Student: The target is a lipocalin-like domain-containing protein from Flavobacterium.

Target sequence: MKKIGLLLFVLLLISCHSNVKKEDVTKLNGYWEIKQVKFSTGKTKDYKVNETIDYFELKDKHGFRQKVMPQFDGKFQTNGIRENIKVIEKNNAVFIEYNTKFGKWKEEIITIDDSTLVLKNKEKIEYTYKKFKPFSFK

Starting nanobody: QVQLQESGGGLVEAGGSLRLSCLGSGLSFNAAIMGWFRQAPGKEREFVASIYLTGSYANYADSVKGRFTISRDNAKNTVYLQMSSLKPEDTAVYYCAGTTSVTTYVWGQGTQVTVSS

Structure prediction before any mutation:
Amino acid sequence: MKKIGLLLFVLLLISCHSNVKKEDVTKLNGYWEIKQVKFSTGKTKDYKVNETIDYFELKDKHGFRQKVMPQFDGKFQTNGIRENIKVIEKNNAVFIEYNTKFGKWKEEIITIDDSTLVLKNKEKIEYTYKKFKPFSFK
Amino acid sequence: QVQLQESGGGLVEAGGSLRLSCLGSGLSFNAAIMGWFRQAPGKEREFVASIYLTGSYANYADSVKGRFTISRDNAKNTVYLQMSSLKPEDTAVYYCAGTTSVTTYVWGQGTQVTVSS
């Protein structure tokens, strides 16, 4: 029983921590609304509807992040400011590297799928986003 | 549940003005964005104007820019549409709409605006 439990534990560690790959980062493209911040203490802050959301655009691992404001006509407004980004892989983890006039930093992609994005910064703060679809009134 | 109720519609001569009101009510009137749509007979519903409740940012359809103004009074849970320089083509049922989340849309019952030539 102990040897079987150890083997299962090791398998779980390998599968959970190594599943975010560079090819999965194409799912980053699009609109993301922040839903939760989890601080390093374990305390959380939840977000409701936000006036601004994040837009990511990537081509060949390079692109930008931009704050945008969804509109009822299905369009998005912005002030035109873009944060340059680069997706890098390091030590079997995938990162978004930001290069802006306010500095450089990076966030690890913890989770990325068609509906959920989790980013973690160097201070162990986790940001959970949900995929945002343009408003579609008919 | 959030409910939206329009008022202020009616008959007006071309070149005239009307002010529509949309009162929000319910347990959690927390809409981040509210707006107006309209539907003329035999046509699809179209966007008219919208406003974020946490700021002053407004957006307008091209057909109404410069003639219509959307505004809000958050203390009264009310959004307004000031319509001026009205044309017969503005004749429609005007609907208030809002969202309390990215997936939840709320509509009012509509108010008739008729612009005579």
């Amino acid at each position: 029983m102990k040897k079987i439990g150890l083997l299962l534990f090791v398998l779980l560690l390998i599968s959970c921590h190594s599943n975010v790959k560079k090819e999965d980062v194409t799912k980053l493209n699009g609109y993301w609304e922040i839903k939760q911040v989890k601080f390093s203490t374990g305390k959380t802050k939840d977000y409701k509807v936000n006036e601004t959301i994040d837009y990511f655009e990537l081509k060949d691992k390079h692109g930008f992040r931009q704050k945008v404001m969804p509109q009822f006509d299905g369009k998005f407004q912005t002030n035109g400011i873009r944060e340059n980004i680069k997706v890098i892989e390091k030590n079997n983890a995938v990162f978004i590297e930001y290069n802006t006039k306010f500095g450089k930093w990076k966030e690890e992609i913890i989770t990325i799928d068609d509906s959920t994005l989790v980013l973690k910064n160097k201070e162990k703060i986790e940001y959970t986003y949900k995929k945002f679809k343009p408003f579609s009134f008919k | 549940q959030v409910q939206l109720q329009e008022s202020g519609g009616g008959l007006v001569e071309a070149g005239g003005s009307l002010r529509l009101s949309c009162l929000g009510s319910g347990l959690s009137f927390n809409a981040a964005i509210m707006g107006w749509f309209r539907q003329a007979p035999g046509k699809e519903r179209e966007f008219v104007a919208s406003i974020y409740l946490t700021g002053s940012y407004a957006n307008y359809a091209d057909s109404v820019k410069g003639r219509f103004t959307i505004s809000r009074d958050n203390a009264k849970n009310t959004v307004y549409l000031q319509m001026s320089s009205l044309k017969p083509e503005d004749t429609a049922v005007y609907y208030c709409a809002g969202t309390t989340s990215v997936t939840t849309y709320v509509w009012g019952q509509g108010t008739q605006v008729t612009v005579s030539s």

Tutor: All structures and binding outcomes here are computed predictions, not measurements.

Student: Does Tyr52Phe/Ala97Gly/Thr99Ser push the binder's affinity up or down?

Tutor: Down, by prediction. In the parent sequence, binder Tyr52 hydrogen-bonds to the backbone of target Pro70, while Ala97 and Thr99 between them contact the target's Phe72, Phe135 and Phe137. Removing a hydroxyl and trimming two side chains could loosen both areas, but the mutant cannot be placed reliably.

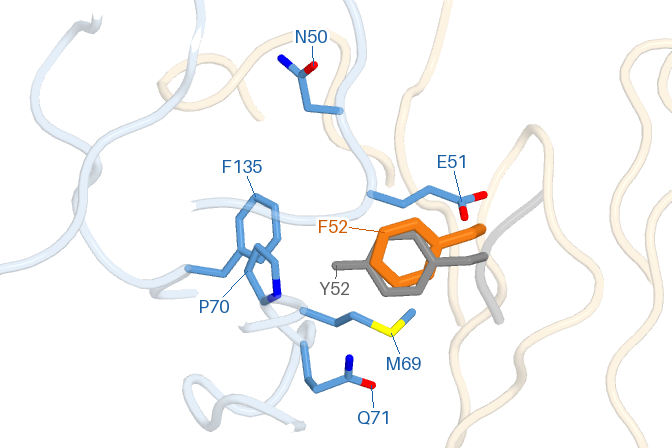
Tyr52Phe near target Glu51, Met69 and Pro70, with the old side chain gray, the new one orange and target residues blue. Dashes in these pictures mark polar contacts in a single prediction; some don't hold up in repeat predictions, and the text doesn't count them.

Student: What happens to binding in the Ile33Leu/Thr54Arg/Tyr105Val mutant?

Tutor: It likely goes up. Binder Leu33 keeps isoleucine's contacts with target Gln71, Phe72 and Phe135. Arg54 trades threonine's hydrogen bond to target Glu51 for packing and a backbone bond, and binder Leu53 adds another. Val105 loses target Ser136 but still meets Phe135 and Phe137. The better grip on the glutamate may be what helps. This becomes the parent sequence.

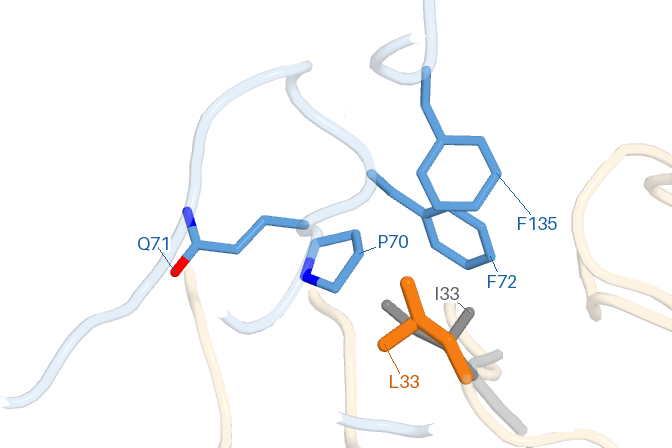
Ile33Leu beside target Gln71, Phe72 and Phe135.

Student: Would Ala32Ile/Asn59Lys/Gly98Ser leave binding unaffected?

Tutor: No, binding is predicted to drop. Binder Ala32 sits against target Val49 and Glu51, Asn59 hydrogen-bonds to target Asp73, and Gly98 grazes target Phe72. Larger residues might crowd these spots, though there is no trustworthy structure to confirm it.

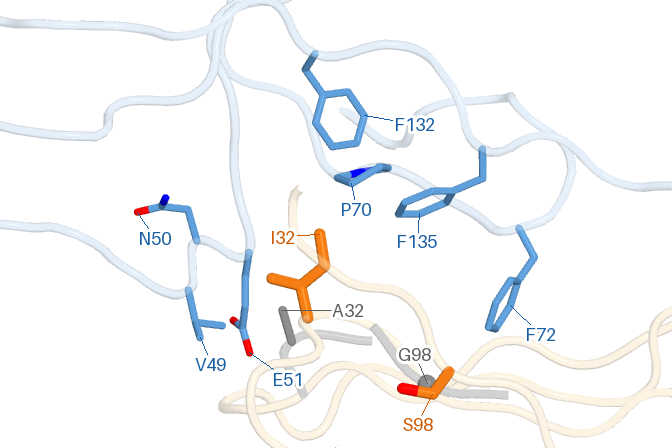
Ala32Ile/Gly98Ser with target Val49, Glu51 and Phe72.

Student: I'd welcome your opinion on whether Gly55Ser/Val102Leu moves affinity up or down.

Tutor: Up, in the prediction. Binder Gly55 has no lasting contact, whereas serine bonds to target Glu51 through both backbone and side chain. In CDR3, the longer Leu102 keeps target Glu33 and Phe132 and also reaches Asn50 and Pro70. Either gain could outweigh the contacts lost elsewhere, such as binder Leu33's with target Gln71. Both mutations carry forward.

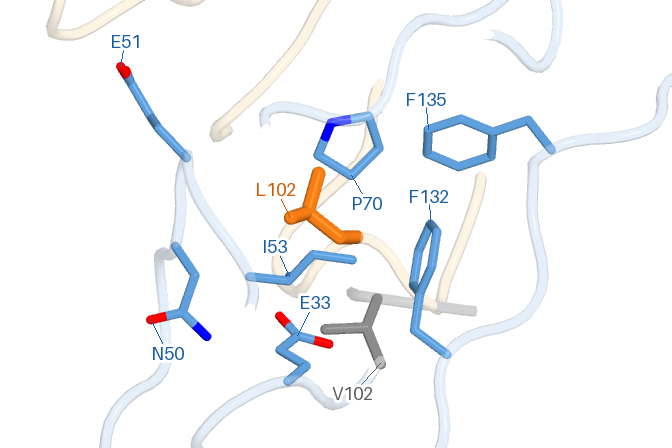
Val102Leu among target Glu33, Asn50, Pro70 and Phe132.

Student: What happens to binding with Leu33Phe/Ser55Tyr?

Tutor: It likely falls sharply. A ring may be too bulky where binder Leu33 meets target Phe72 and Phe135, and tyrosine probably cannot reproduce Ser55's short-range bond to target Glu51. Without a dependable model of the complex, both explanations are tentative.

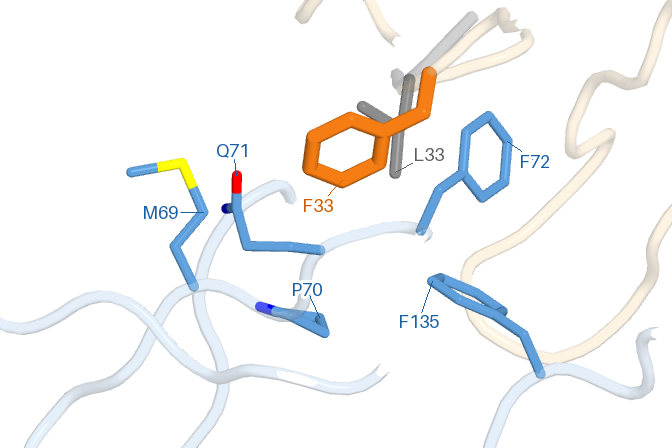
Leu33Phe beside target Phe72 and Phe135.

Student: Is it true that Tyr52Phe/Ser55Tyr/Tyr57Val/Asn59Ile would leave binding unchanged?

Tutor: No, predicted binding drops steeply. These CDR2 positions lose their hydrogen bonds to the target's Pro70, Glu51, Gln77 and Asp73, respectively. The replacements mostly rest against target Met69 or Gln71, which apparently cannot compensate, even with a new salt bridge from binder Arg54 to target Glu51.

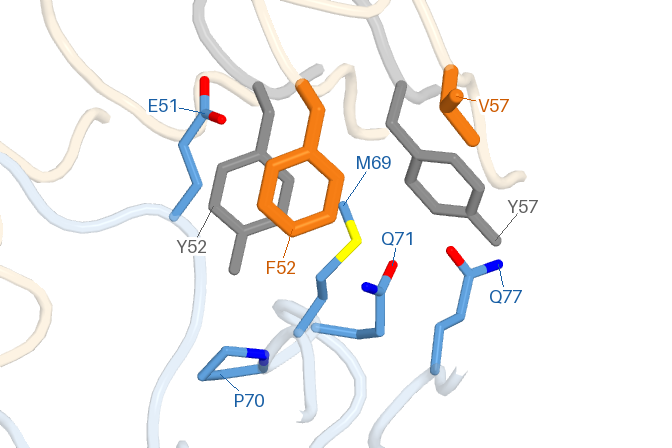
Tyr52Phe/Tyr57Val with target Met69, Pro70, Gln71 and Gln77.

Student: Which way does Phe29Ser/Asn30Leu/Ala31Ile push affinity?

Tutor: Up, as computed, although the contacts don't explain why. Binder Asn30 lies against target Val49 beforehand. Afterwards all three CDR1 residues merely brush that valine, with Leu30 also grazing target Lys48. The mutant becomes the parent sequence.

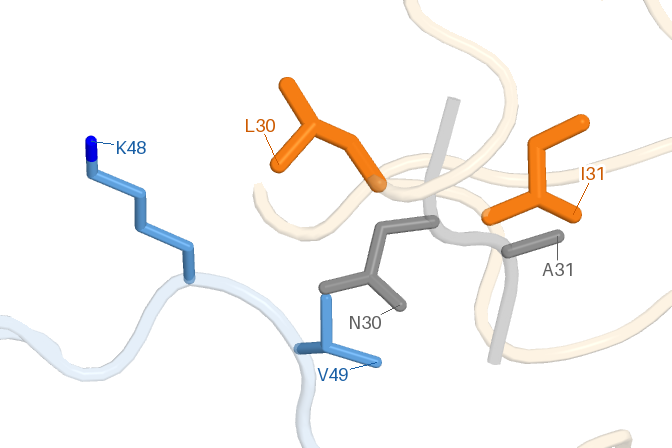
Asn30Leu/Ala31Ile near target Lys48 and Val49.

Student: How does binding respond to Ser28Thr/Thr103Glu?

Tutor: It likely stays put. Binder position 28 makes no stable contact either way. Thr103 only skims target Glu33 and Phe132, and its replacement puts a negative charge near that acidic residue, with no evident net cost. The parent sequence is retained.

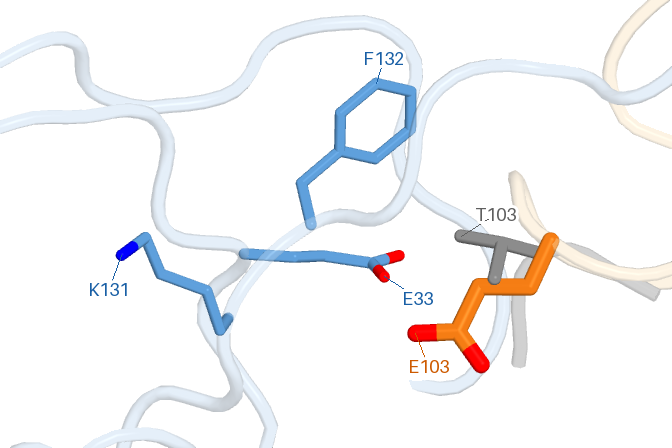
Thr103Glu near target Glu33 and Phe132.

Student: Would binding be unaffected by Tyr52Arg/Ala97Phe?

Tutor: No, a large drop is expected. The binder gives up a ring that lies against target Glu51, Met69 and Pro70, and gains bulk where little Ala97 meets target Phe72. Lost packing and crowding are both plausible, but how this mutant would sit is uncertain.

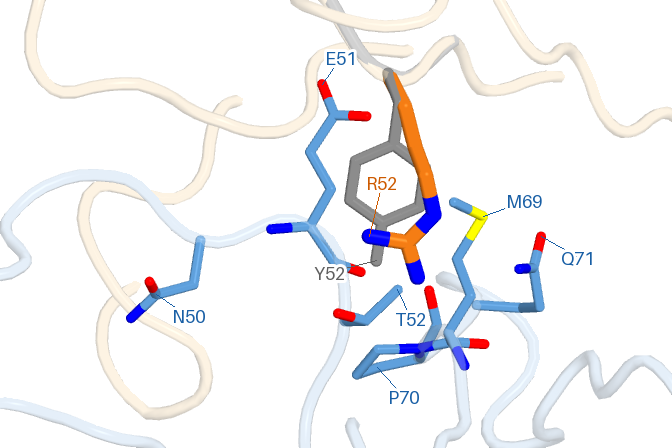
Tyr52Arg laid onto the parent sequence's pose, near target Glu51, Met69 and Pro70.

Student: Do you expect Ser56Gly/Thr100Val/Ser101Gly/Thr103Glu to raise or lower affinity?

Tutor: Raise it, according to the prediction. Binder positions 56 and 100 still lack steady contacts, and Gly101 keeps only a light touch on target Lys48. Glu103 again lies near target Glu33, but now forms a salt bridge with target Lys35. Binder Leu102 also gains target Phe135. Perhaps glycine's flexibility lets the loop settle differently, since Thr103Glu brings no gain alongside Ser28Thr. All four mutations join the parent sequence.

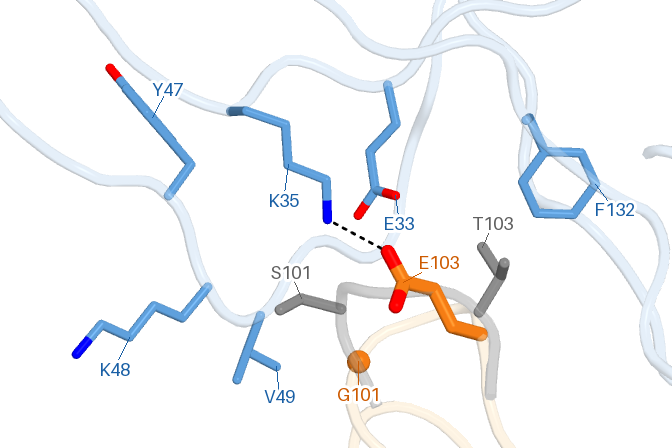
Ser101Gly/Thr103Glu with target Glu33, Lys35 and Lys48.

Student: What becomes of binding in the Tyr52Arg/Tyr57Val mutant?

Tutor: It likely goes down a long way. Binder Arg52 preserves the hydrogen bond to target Pro70 but loses tyrosine's packing against that proline and Glu51. Val57 loses target Met69 and the bond to Gln77, and the binder's Leu53 and Arg54 backbones release target Glu51. The rings may therefore help seat the whole loop.

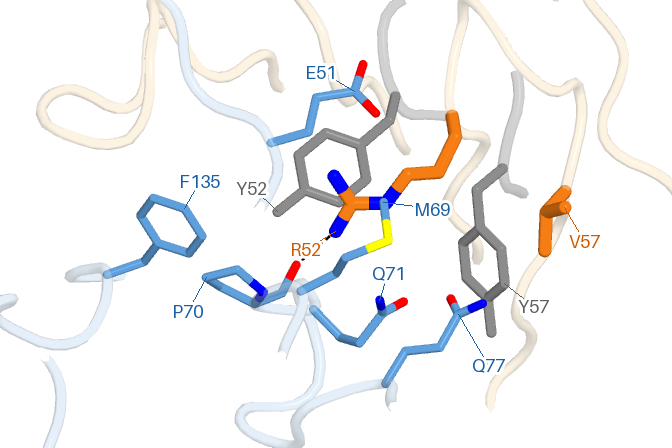
Tyr52Arg/Tyr57Val with target Glu51, Met69, Pro70 and Gln77.

Student: Is Leu33Glu/Tyr57Ala/Glu103His neutral for binding?

Tutor: No, modelled binding is much weaker. Glutamate at binder position 33 loses target Phe135 and sets a charge against Phe72, probably a costly place to shed water. Ala57 gives up target Met69 and the bond to Gln77. His103 exchanges the salt bridge for hydrogen bonds to target Glu33 and Lys35. Any of these could contribute.

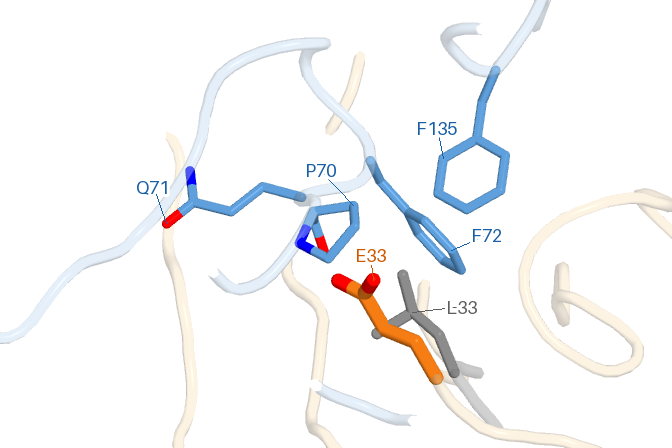
Leu33Glu beside target Phe72 and Phe135.

Student: Does Ser28Ile/Leu30Ser/Ala32Ser/Leu33Gln send affinity up or down?

Tutor: Far down, by prediction. Binder positions 28, 30 and 32 have little or no contact before or after. Gln33 keeps target Phe72 and bonds to the Pro70 backbone, but loses Phe135. This hints that even an uncharged polar residue suits the aromatic patch poorly, though its effect isn't isolated.

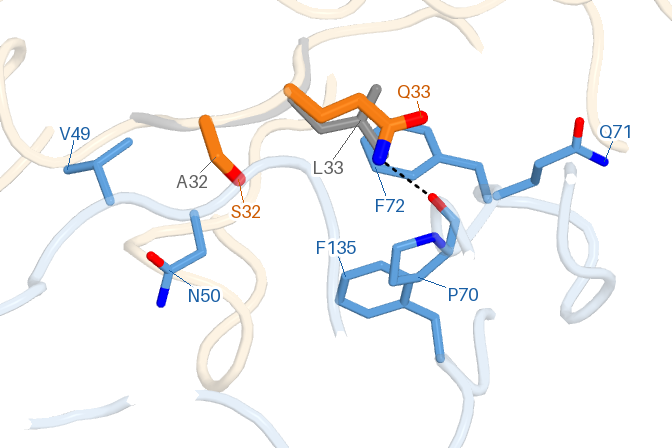
Ala32Ser/Leu33Gln with target Val49, Pro70, Phe72 and Phe135.

Student: What does Leu53Phe/Asn59Gln/Gly101Ser do to binding?

Tutor: It likely goes down. Binder Gln59 turns glancing contacts into packing with target Gln71 and a hydrogen bond to Asp73, while Ser101 bonds to the backbone of target Lys48. However, Phe53 loses leucine's backbone bond to target Glu51, which may matter more than those additions.

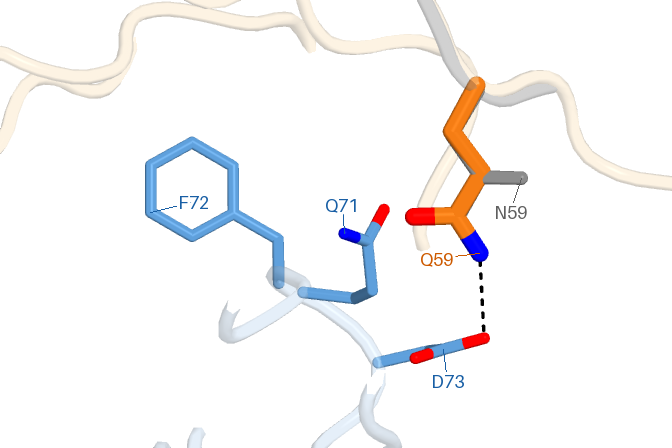
Asn59Gln near target Gln71 and Asp73.

Student: Would Leu30Ala/Tyr57Phe/Leu102Ile leave binding as it is?

Tutor: No, it is predicted to fall greatly. Binder position 30 remains peripheral. Phe57 keeps tyrosine's packing but lacks the hydroxyl that bonds to target Gln77. Ile102, branching closer to the backbone, loses target Asn50, Pro70 and Phe135. The binder's Glu103 salt bridge and Leu53 backbone bond also vanish, so seemingly conservative swaps may disturb both loops.

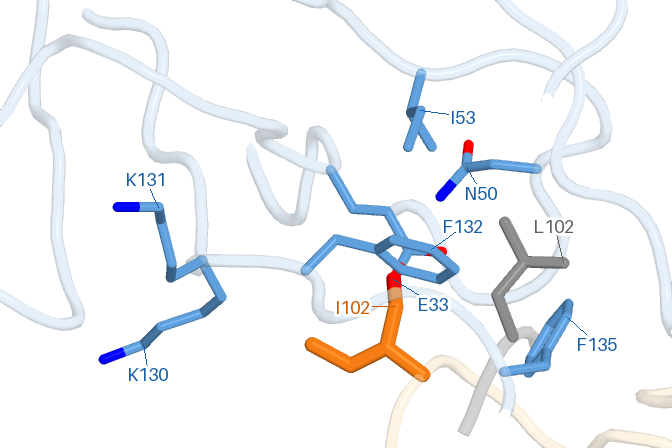
Leu102Ile among target Glu33, Asn50, Phe132 and Phe135.

Student: Which design comes out best overall?

Tutor: The current parent sequence, with a confidently modelled interface and far better predicted binding than the start. It carries Phe29Ser/Asn30Leu/Ala31Ile/Ile33Leu in CDR1, Thr54Arg/Gly55Ser/Ser56Gly in CDR2, and Thr100Val/Ser101Gly/Val102Leu/Thr103Glu/Tyr105Val in CDR3.

Final sequence: QVQLQESGGGLVEAGGSLRLSCLGSGLSSLIALMGWFRQAPGKEREFVASIYLRSGYANYADSVKGRFTISRDNAKNTVYLQMSSLKPEDTAVYYCAGTVGLETVVWGQGTQVTVSS

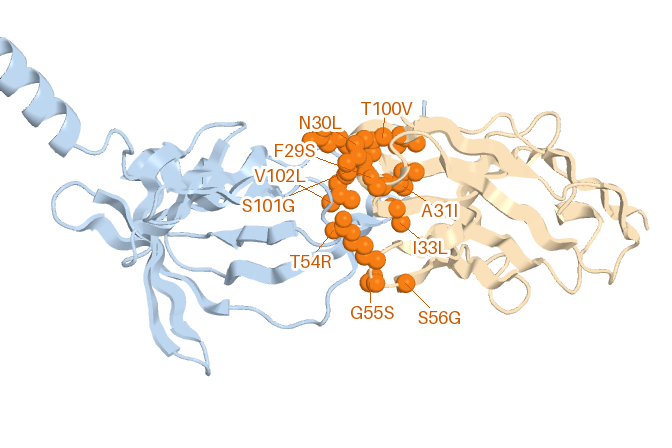
The final complex, with the target pale blue, the binder pale orange and side chains that differ from the start as orange spheres.

Student: So what does this target want from a binder?

Tutor: The predictions favor a largely nonpolar cover for the target's Phe72, Phe135 and Phe137. The binder supplies it through Leu33, Thr99 and Val105, with the unmutated framework aromatics Phe37, Phe47 and Trp107. Leu102 extends it toward target Pro70 and Phe132.

In CDR2, they favor tyrosines at 52 and 57, combining ring packing with hydrogen bonds to target Pro70 and Gln77. They also favor a small serine at 55 and backbone donors at binder positions 53 to 55 around target Glu51. Binder Glu103 can pair with target Lys35, apparently depending on the surrounding loop.

They disfavor mutants that replace either tyrosine, put polar or aromatic residues at binder position 33, or add rings at 53, 55 or 97. Since these mutations all come in combinations, each individual preference remains an inference.